The starting design was a 65-residue minibinder with a very acidic N-terminus and two helices, helix 1 and helix 2, joined by a short loop. It had no reliable predicted position on its target, a tail assembly chaperone from Comamonadaceae, of which the sequence here may be a single domain.

Target: MTKLVIGKSTPKSFALKVEVPTPHGLDEVNFEARHLPSTVWAKMREQHAEAIGKTVQTLFDAARQEAEKAHAAEQKDKPVAAKKPAGKKTAAAAATDAVDVSDADAKEAAITALIKPVKESDIASLRARHSAELIVQIVTGWDLDEPLGVDALVDMCDSYPGAAEAVFKAYNETREGLRLGN

Starting design: SEDEDEDEDDFDDEEARAIKRYFKKLIKGSPGHREDLRSILQEFRQLFPGPFDEVFEEMEEMIDQ

Nothing was measured in the lab: the structures were predicted, and each effect was judged from the computed interface. Every variant was built on the best design so far, called the reference, and compared with it. Mutations always refer to the binder.

## Variant 1: A18K/Q46S

Ala18 in helix 1 and Gln46 in helix 2 had no assignable contacts, since the starting pose was uncertain. Changing both was predicted to make no real difference, and the starting design remained the reference. Ser46 formed a hydrogen bond to target Arg127, while Lys18 found no consistent partner. That polar contact was apparently too little to improve the interface.

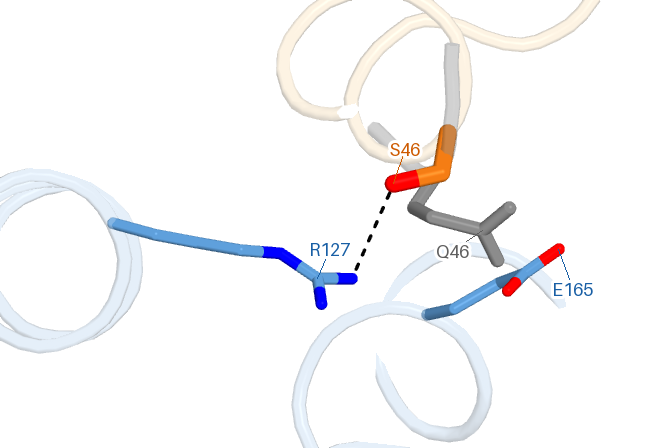
Q46S near target Arg127 and Glu165, with the old binder overlaid on the new pose, the old side chain gray, the new one orange and target residues blue. These views use one predicted model apiece and draw its polar contacts as dashes; the text goes by what most predictions agree on, which may be fewer bonds.

## Variant 2: H33Q/D36T

His33 in the connecting loop and Asp36 in helix 2 likewise had no defined partners. The modelled interaction got stronger, and this variant became the reference. Gln33 hydrogen-bonded to the backbone of target Val118 and lay against Glu120, while Thr36 hydrogen-bonded to target Glu120 and packed on Ile123. Glutamine's amide suits an exposed backbone, and threonine plausibly fitted beside an acidic and a hydrophobic residue better than aspartate could. Neither mutation was tested alone.

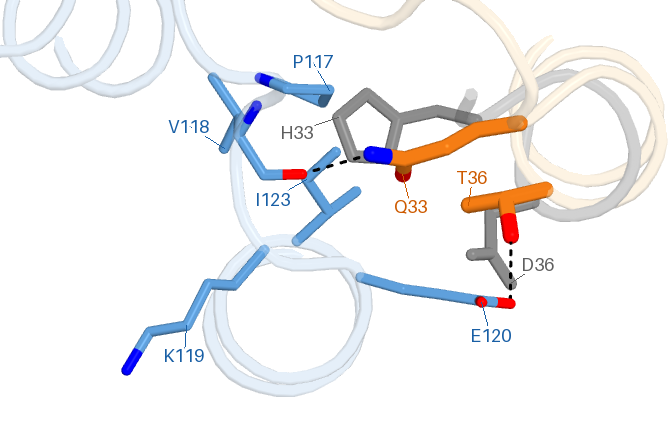
H33Q/D36T with target Val118, Glu120 and Ile123.

## Variant 3: Y22E/E43S

Tyr22 in helix 1 rested on target Gly53. Glu43 in helix 2 formed a salt bridge with target Arg127, hydrogen-bonded to Ser131 and packed on Ala164 and Phe168. The double mutation left the predicted interaction about the same and was not kept. Ser43 hydrogen-bonded to target Arg127, while Glu22 sat near the like charge of target Glu50. The pose shifted, bringing binder Glu15 into a salt bridge with target Arg45 but breaking hydrogen bonds elsewhere, so gains and losses may have cancelled.

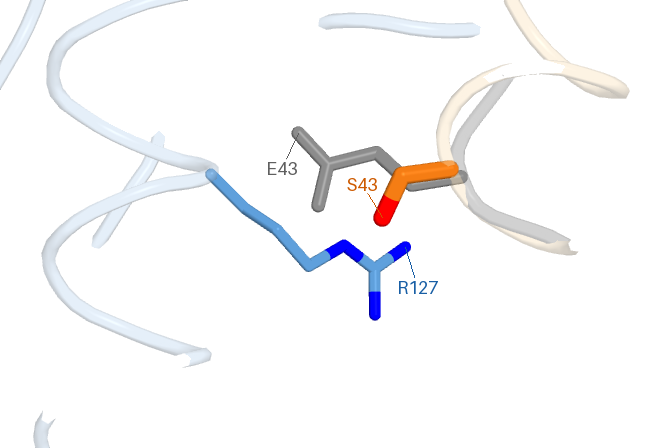
E43S beside target Arg127, with the old binder overlaid on the new pose.

## Variant 4: E43R/Q46R

Glu43 was paired with target Arg127, and Gln46 lay against target Glu165 and Lys169, with a backbone hydrogen bond to Asn172. Arginine at both positions was predicted to be very harmful and was discarded. The binder no longer had a dependable pose. Repulsion from target Arg127 and Lys169 is a reasonable explanation, though the two mutations cannot be separated.

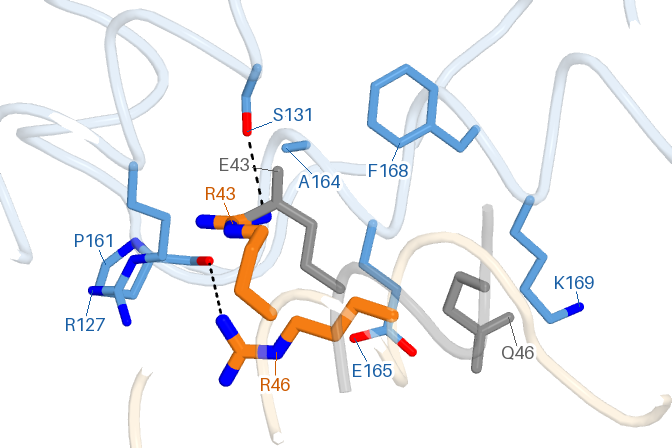
E43R/Q46R with target Arg127, Ser131, Glu165 and Lys169.

## Variant 5: K25L/E43A

Lys25 in helix 1 hydrogen-bonded to and packed on target Gln57, while Glu43 engaged target Arg127 and Ser131. The modelled interaction became much weaker, and the reference stood. No clear pose emerged. Neither new side chain can hydrogen-bond, so the variant may have suffered from losing polar anchors on both helices at once.

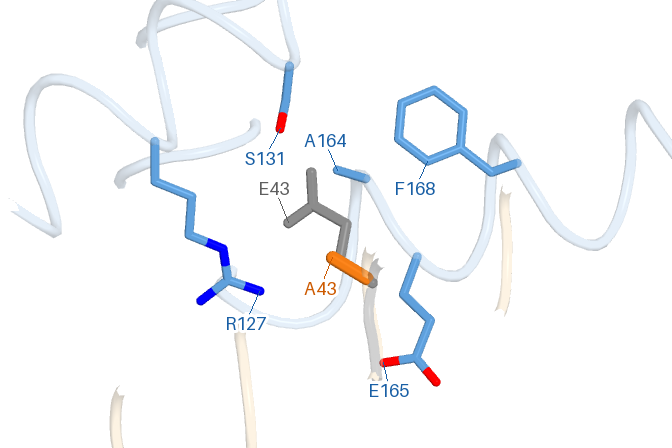
E43A overlaid on the earlier pose, near target Arg127, Ser131 and Phe168.

## Variant 6: F44M

Phe44 in helix 2 packed on target Ala49 and Ile52. Methionine there was predicted to be harmless but brought no gain, so phenylalanine stayed. Met44 only grazed target His48, Ala49 and Ile52, and binder Phe48 and Pro49 each lost a packing contact. This patch seemed to tolerate a looser hydrophobic partner.

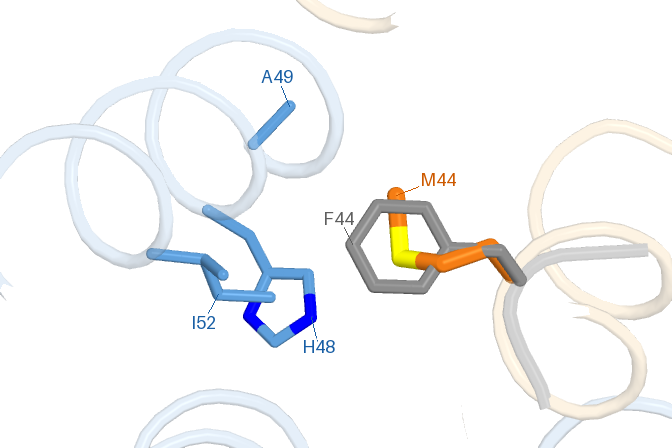
F44M against target His48, Ala49 and Ile52.

## Variant 7: E43H

This time Glu43, the partner of target Arg127 and Ser131, was mutated alone. The modelled interaction held level, and the reference did not change. In a shifted pose, His43 hydrogen-bonded to target His48 and packed on Ile52 and Arg127. Together with the serine of variant 3, this suggested that the salt bridge was dispensable when another polar side chain could make a hydrogen bond.

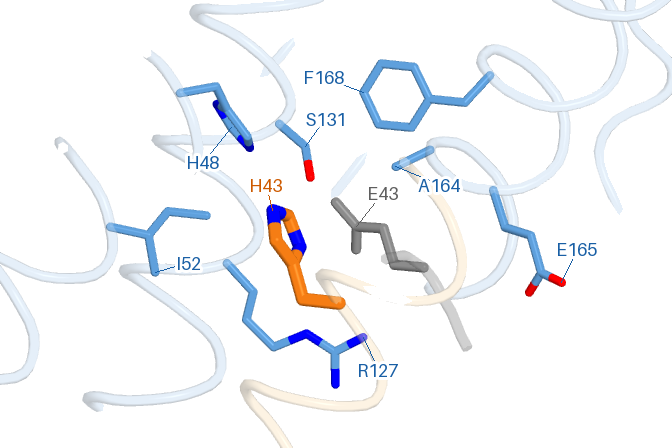
E43H among target His48, Ile52, Arg127 and Ser131.

## Variant 8: S30G

Ser30, in the loop after helix 1, only brushed target Val118 and Ile123. With glycine, the modelled interaction got much stronger, giving a new reference. Gly30 itself made just slight contact with target Phe60. Binder Glu15 gained packing on target Ala42 and a salt bridge with Arg45, and binder Leu26 met target Gln57, while the hydrogen bonds from binder Lys25 and Thr36 disappeared.

Similar exchanges had brought no benefit in variants 3 and 7, so contacts alone do not explain the gain. Glycine may have allowed a turn that seated the helices more comfortably.

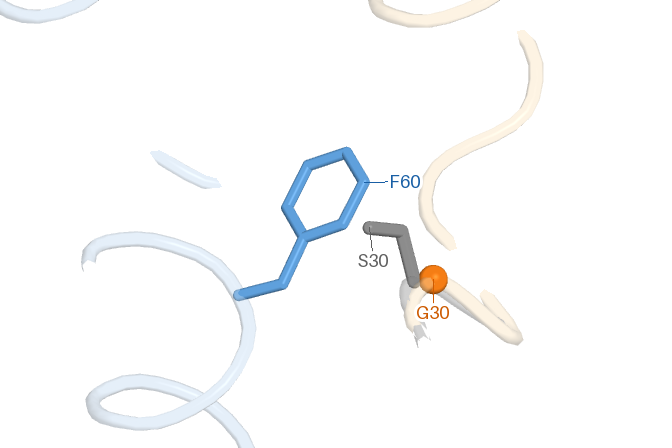
S30G near target Phe60, with the old binder overlaid on the new pose.

## Variant 9: G29D/G30F

Gly29, at the end of helix 1, made a backbone hydrogen bond to target Gln57, and Gly30 lay lightly against target Phe60. Replacing both sharply weakened the modelled interaction, and the glycines were retained. The binder's position became uncertain. Added bulk could have crowded the target helix or strained the turn, and Asp29 may also have been repelled by target Asp61.

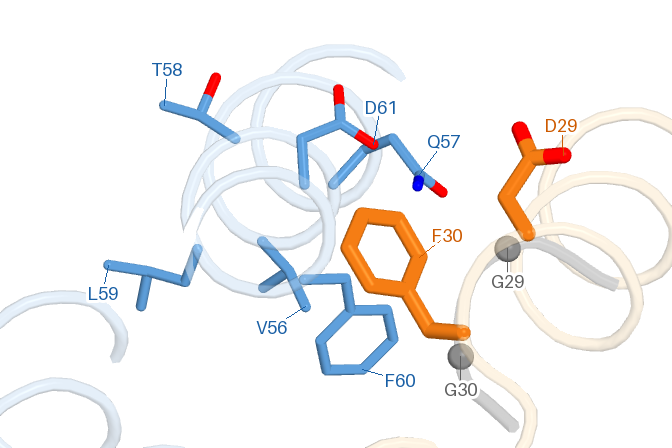
G29D/G30F overlaid on the earlier pose, near target Gln57, Phe60 and Asp61.

## Variant 10: G29R/F48Y

Gly29 held its backbone hydrogen bond to target Gln57, and Phe48, in the loop after helix 2, packed on target Arg45. The pair was predicted to be harmful and was not carried forward. Arg29 packed on target Gln57 in place of the hydrogen bond, and Tyr48 only skimmed target Arg45, Glu46 and Ala49. Binder Glu15 and Leu26 also lost packing. A long side chain at position 29 may have displaced helix 1, but this variant could not assign the blame.

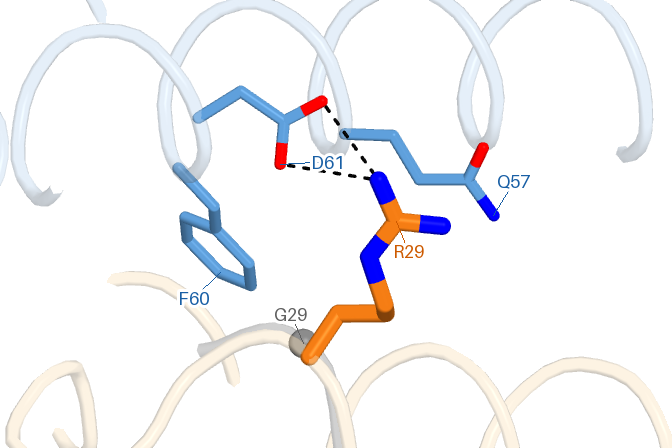
G29R beside target Gln57, Phe60 and Asp61.

## Variant 11: L37F/Q42K

In helix 2, Leu37 packed on target Phe60, and Gln42 made marginal contact with target Glu165. The modelled interaction was far weaker, so both mutations were dropped. Phe37 still met target Phe60, and Lys42 formed no salt bridge with target Glu165. Binder Glu15 and Leu26 lost packing, and Gly29 lost its hydrogen bond. Since all three lie in helix 1, the larger ring may have wedged that helix away, although an effect of the lysine cannot be excluded.

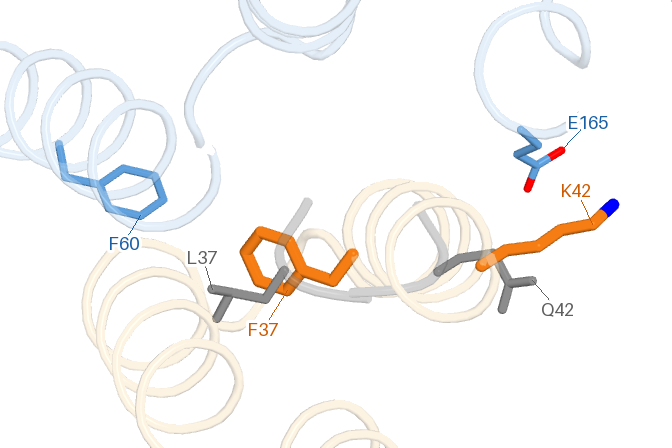
L37F/Q42K with target Phe60 and Glu165.

## Variant 12: Y22R/Q46S

Tyr22 now lay across target Glu46, Ala49 and Glu50, while Gln46 packed on target Glu165 and hydrogen-bonded through its backbone to Asn172. The combination was predicted to be helpful and became the reference. Arg22 packed on target Ala49 and Glu50, and Ser46 kept only the Glu165 contact. Binder Ile40 and Glu43 gained packing on target Ile52, and Glu43 hydrogen-bonded to target His48, though Glu15 and Leu26 lost some packing.

Arginine probably suited the acidic surroundings even without a salt bridge, and the smaller serine may have let helix 2 settle closer. Their individual contributions remained unresolved.

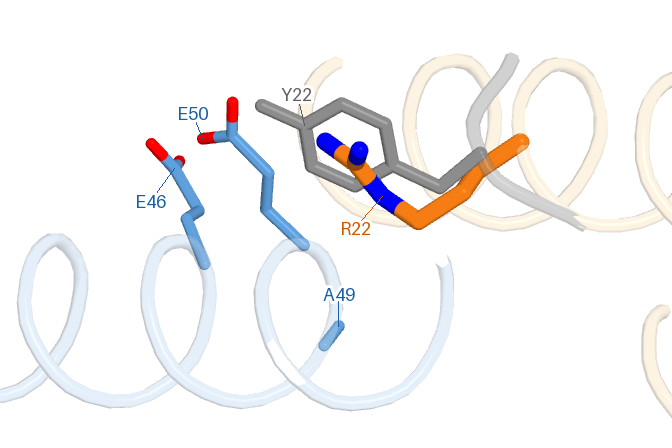
Y22R next to target Glu46, Ala49 and Glu50.

## Variant 13: I40V

Ile40 in helix 2 packed on target Ile52 and Val56. Shortening it had no clear predicted effect, and isoleucine was kept. Val40 retained target Val56 but no longer reached Ile52, suggesting that a slightly smaller branched side chain was sufficient.

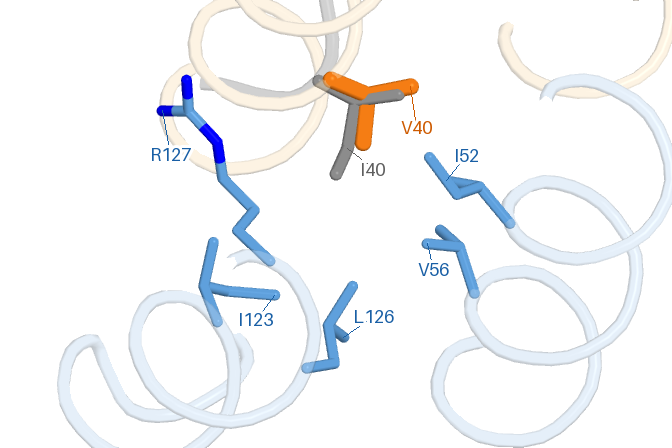
I40V with target Ile52, Val56, Ile123 and Leu126.

## Variant 14: P31K

Pro31 in the connecting loop made glancing contact with target Thr112 and Ile115. Lysine was neutral in the prediction and was not adopted. Lys31 just reached the same residues and target Glu108, as might be expected of a position at the rim. Binder Arg22 gained a salt bridge with target Glu50, without any overall benefit.

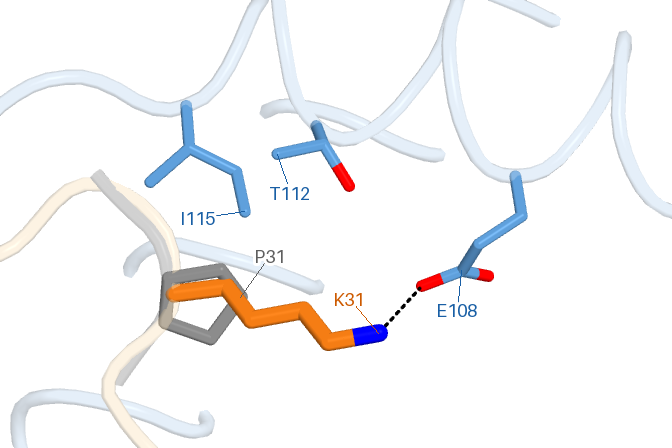
P31K near target Glu108, Thr112 and Ile115.

## Variant 15: F48Y

Phe48, which packed on target Arg45, was here mutated alone. The modelled interaction strengthened, and the variant became the reference. Tyr48 packed on the same arginine, and binder Glu43 gained packing on target Arg127. Tyrosine's more polar ring may suit that charged surface, but no new hydrogen bond accounted for the gain. The result pointed to G29R as the likelier problem in variant 10, although the background had changed in between.

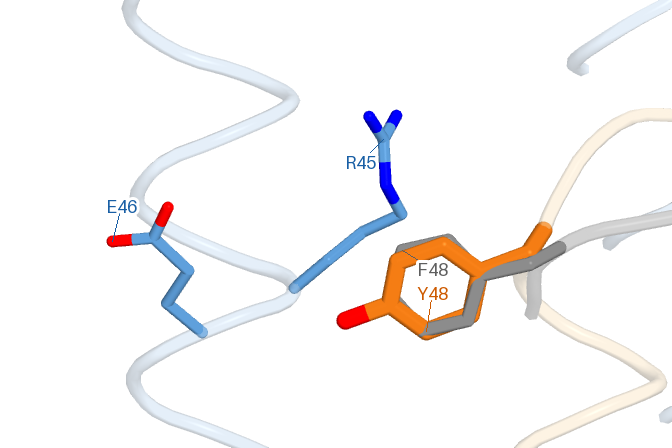
F48Y beside target Arg45 and Glu46.

## The final design

The best design overall was variant 15, carrying Y22R/S30G/H33Q/D36T/Q46S/F48Y. Its modelled interaction was far stronger than that of the starting design, and its interface was confidently predicted.

Final design: SEDEDEDEDDFDDEEARAIKRRFKKLIKGGPGQRETLRSILQEFRSLYPGPFDEVFEEMEEMIDQ

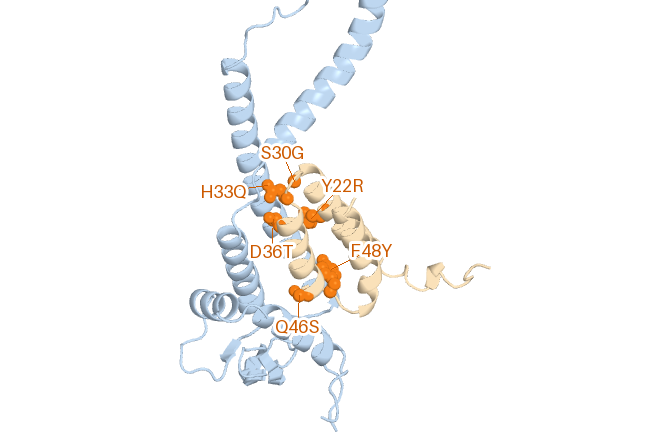
The final complex, with the target pale blue, the binder pale orange and side chains that differ from the start shown as orange spheres.

## What this target wants

The predictions favored hydrophobic packing along the target helix running from Arg45 to Phe60. Binder Leu26 covered target Gly53 and Val56, Thr36 and Leu37 met Phe60, and Ile40 and Phe44 covered Ala49, Ile52 and Val56. Binder Leu47, never mutated, packed among target Arg45, His48, Leu134 and Phe168. Valine at position 40 and methionine at 44 were tolerated.

Around this core, the predictions favored complementary polar groups: binder Glu15 and Tyr48 at target Arg45, Arg22 near target Glu50, and Gln33 bonding to the backbone of target Lys116 and Val118. Position 43 suited a hydrogen-bonding side chain, with glutamate engaging target Arg127 and Ser131. Glycine at position 30 gave the largest predicted gain from a single mutation, while serine served at 46 and position 31 was permissive.

The predictions argued against side chains at positions 29 and 30, arginines at 43 and 46, removing the polar groups at both 25 and 43, and phenylalanine at 37 with lysine at 42. Each of these cautions came from a double mutation, so it applies more firmly to the pair than to either position alone.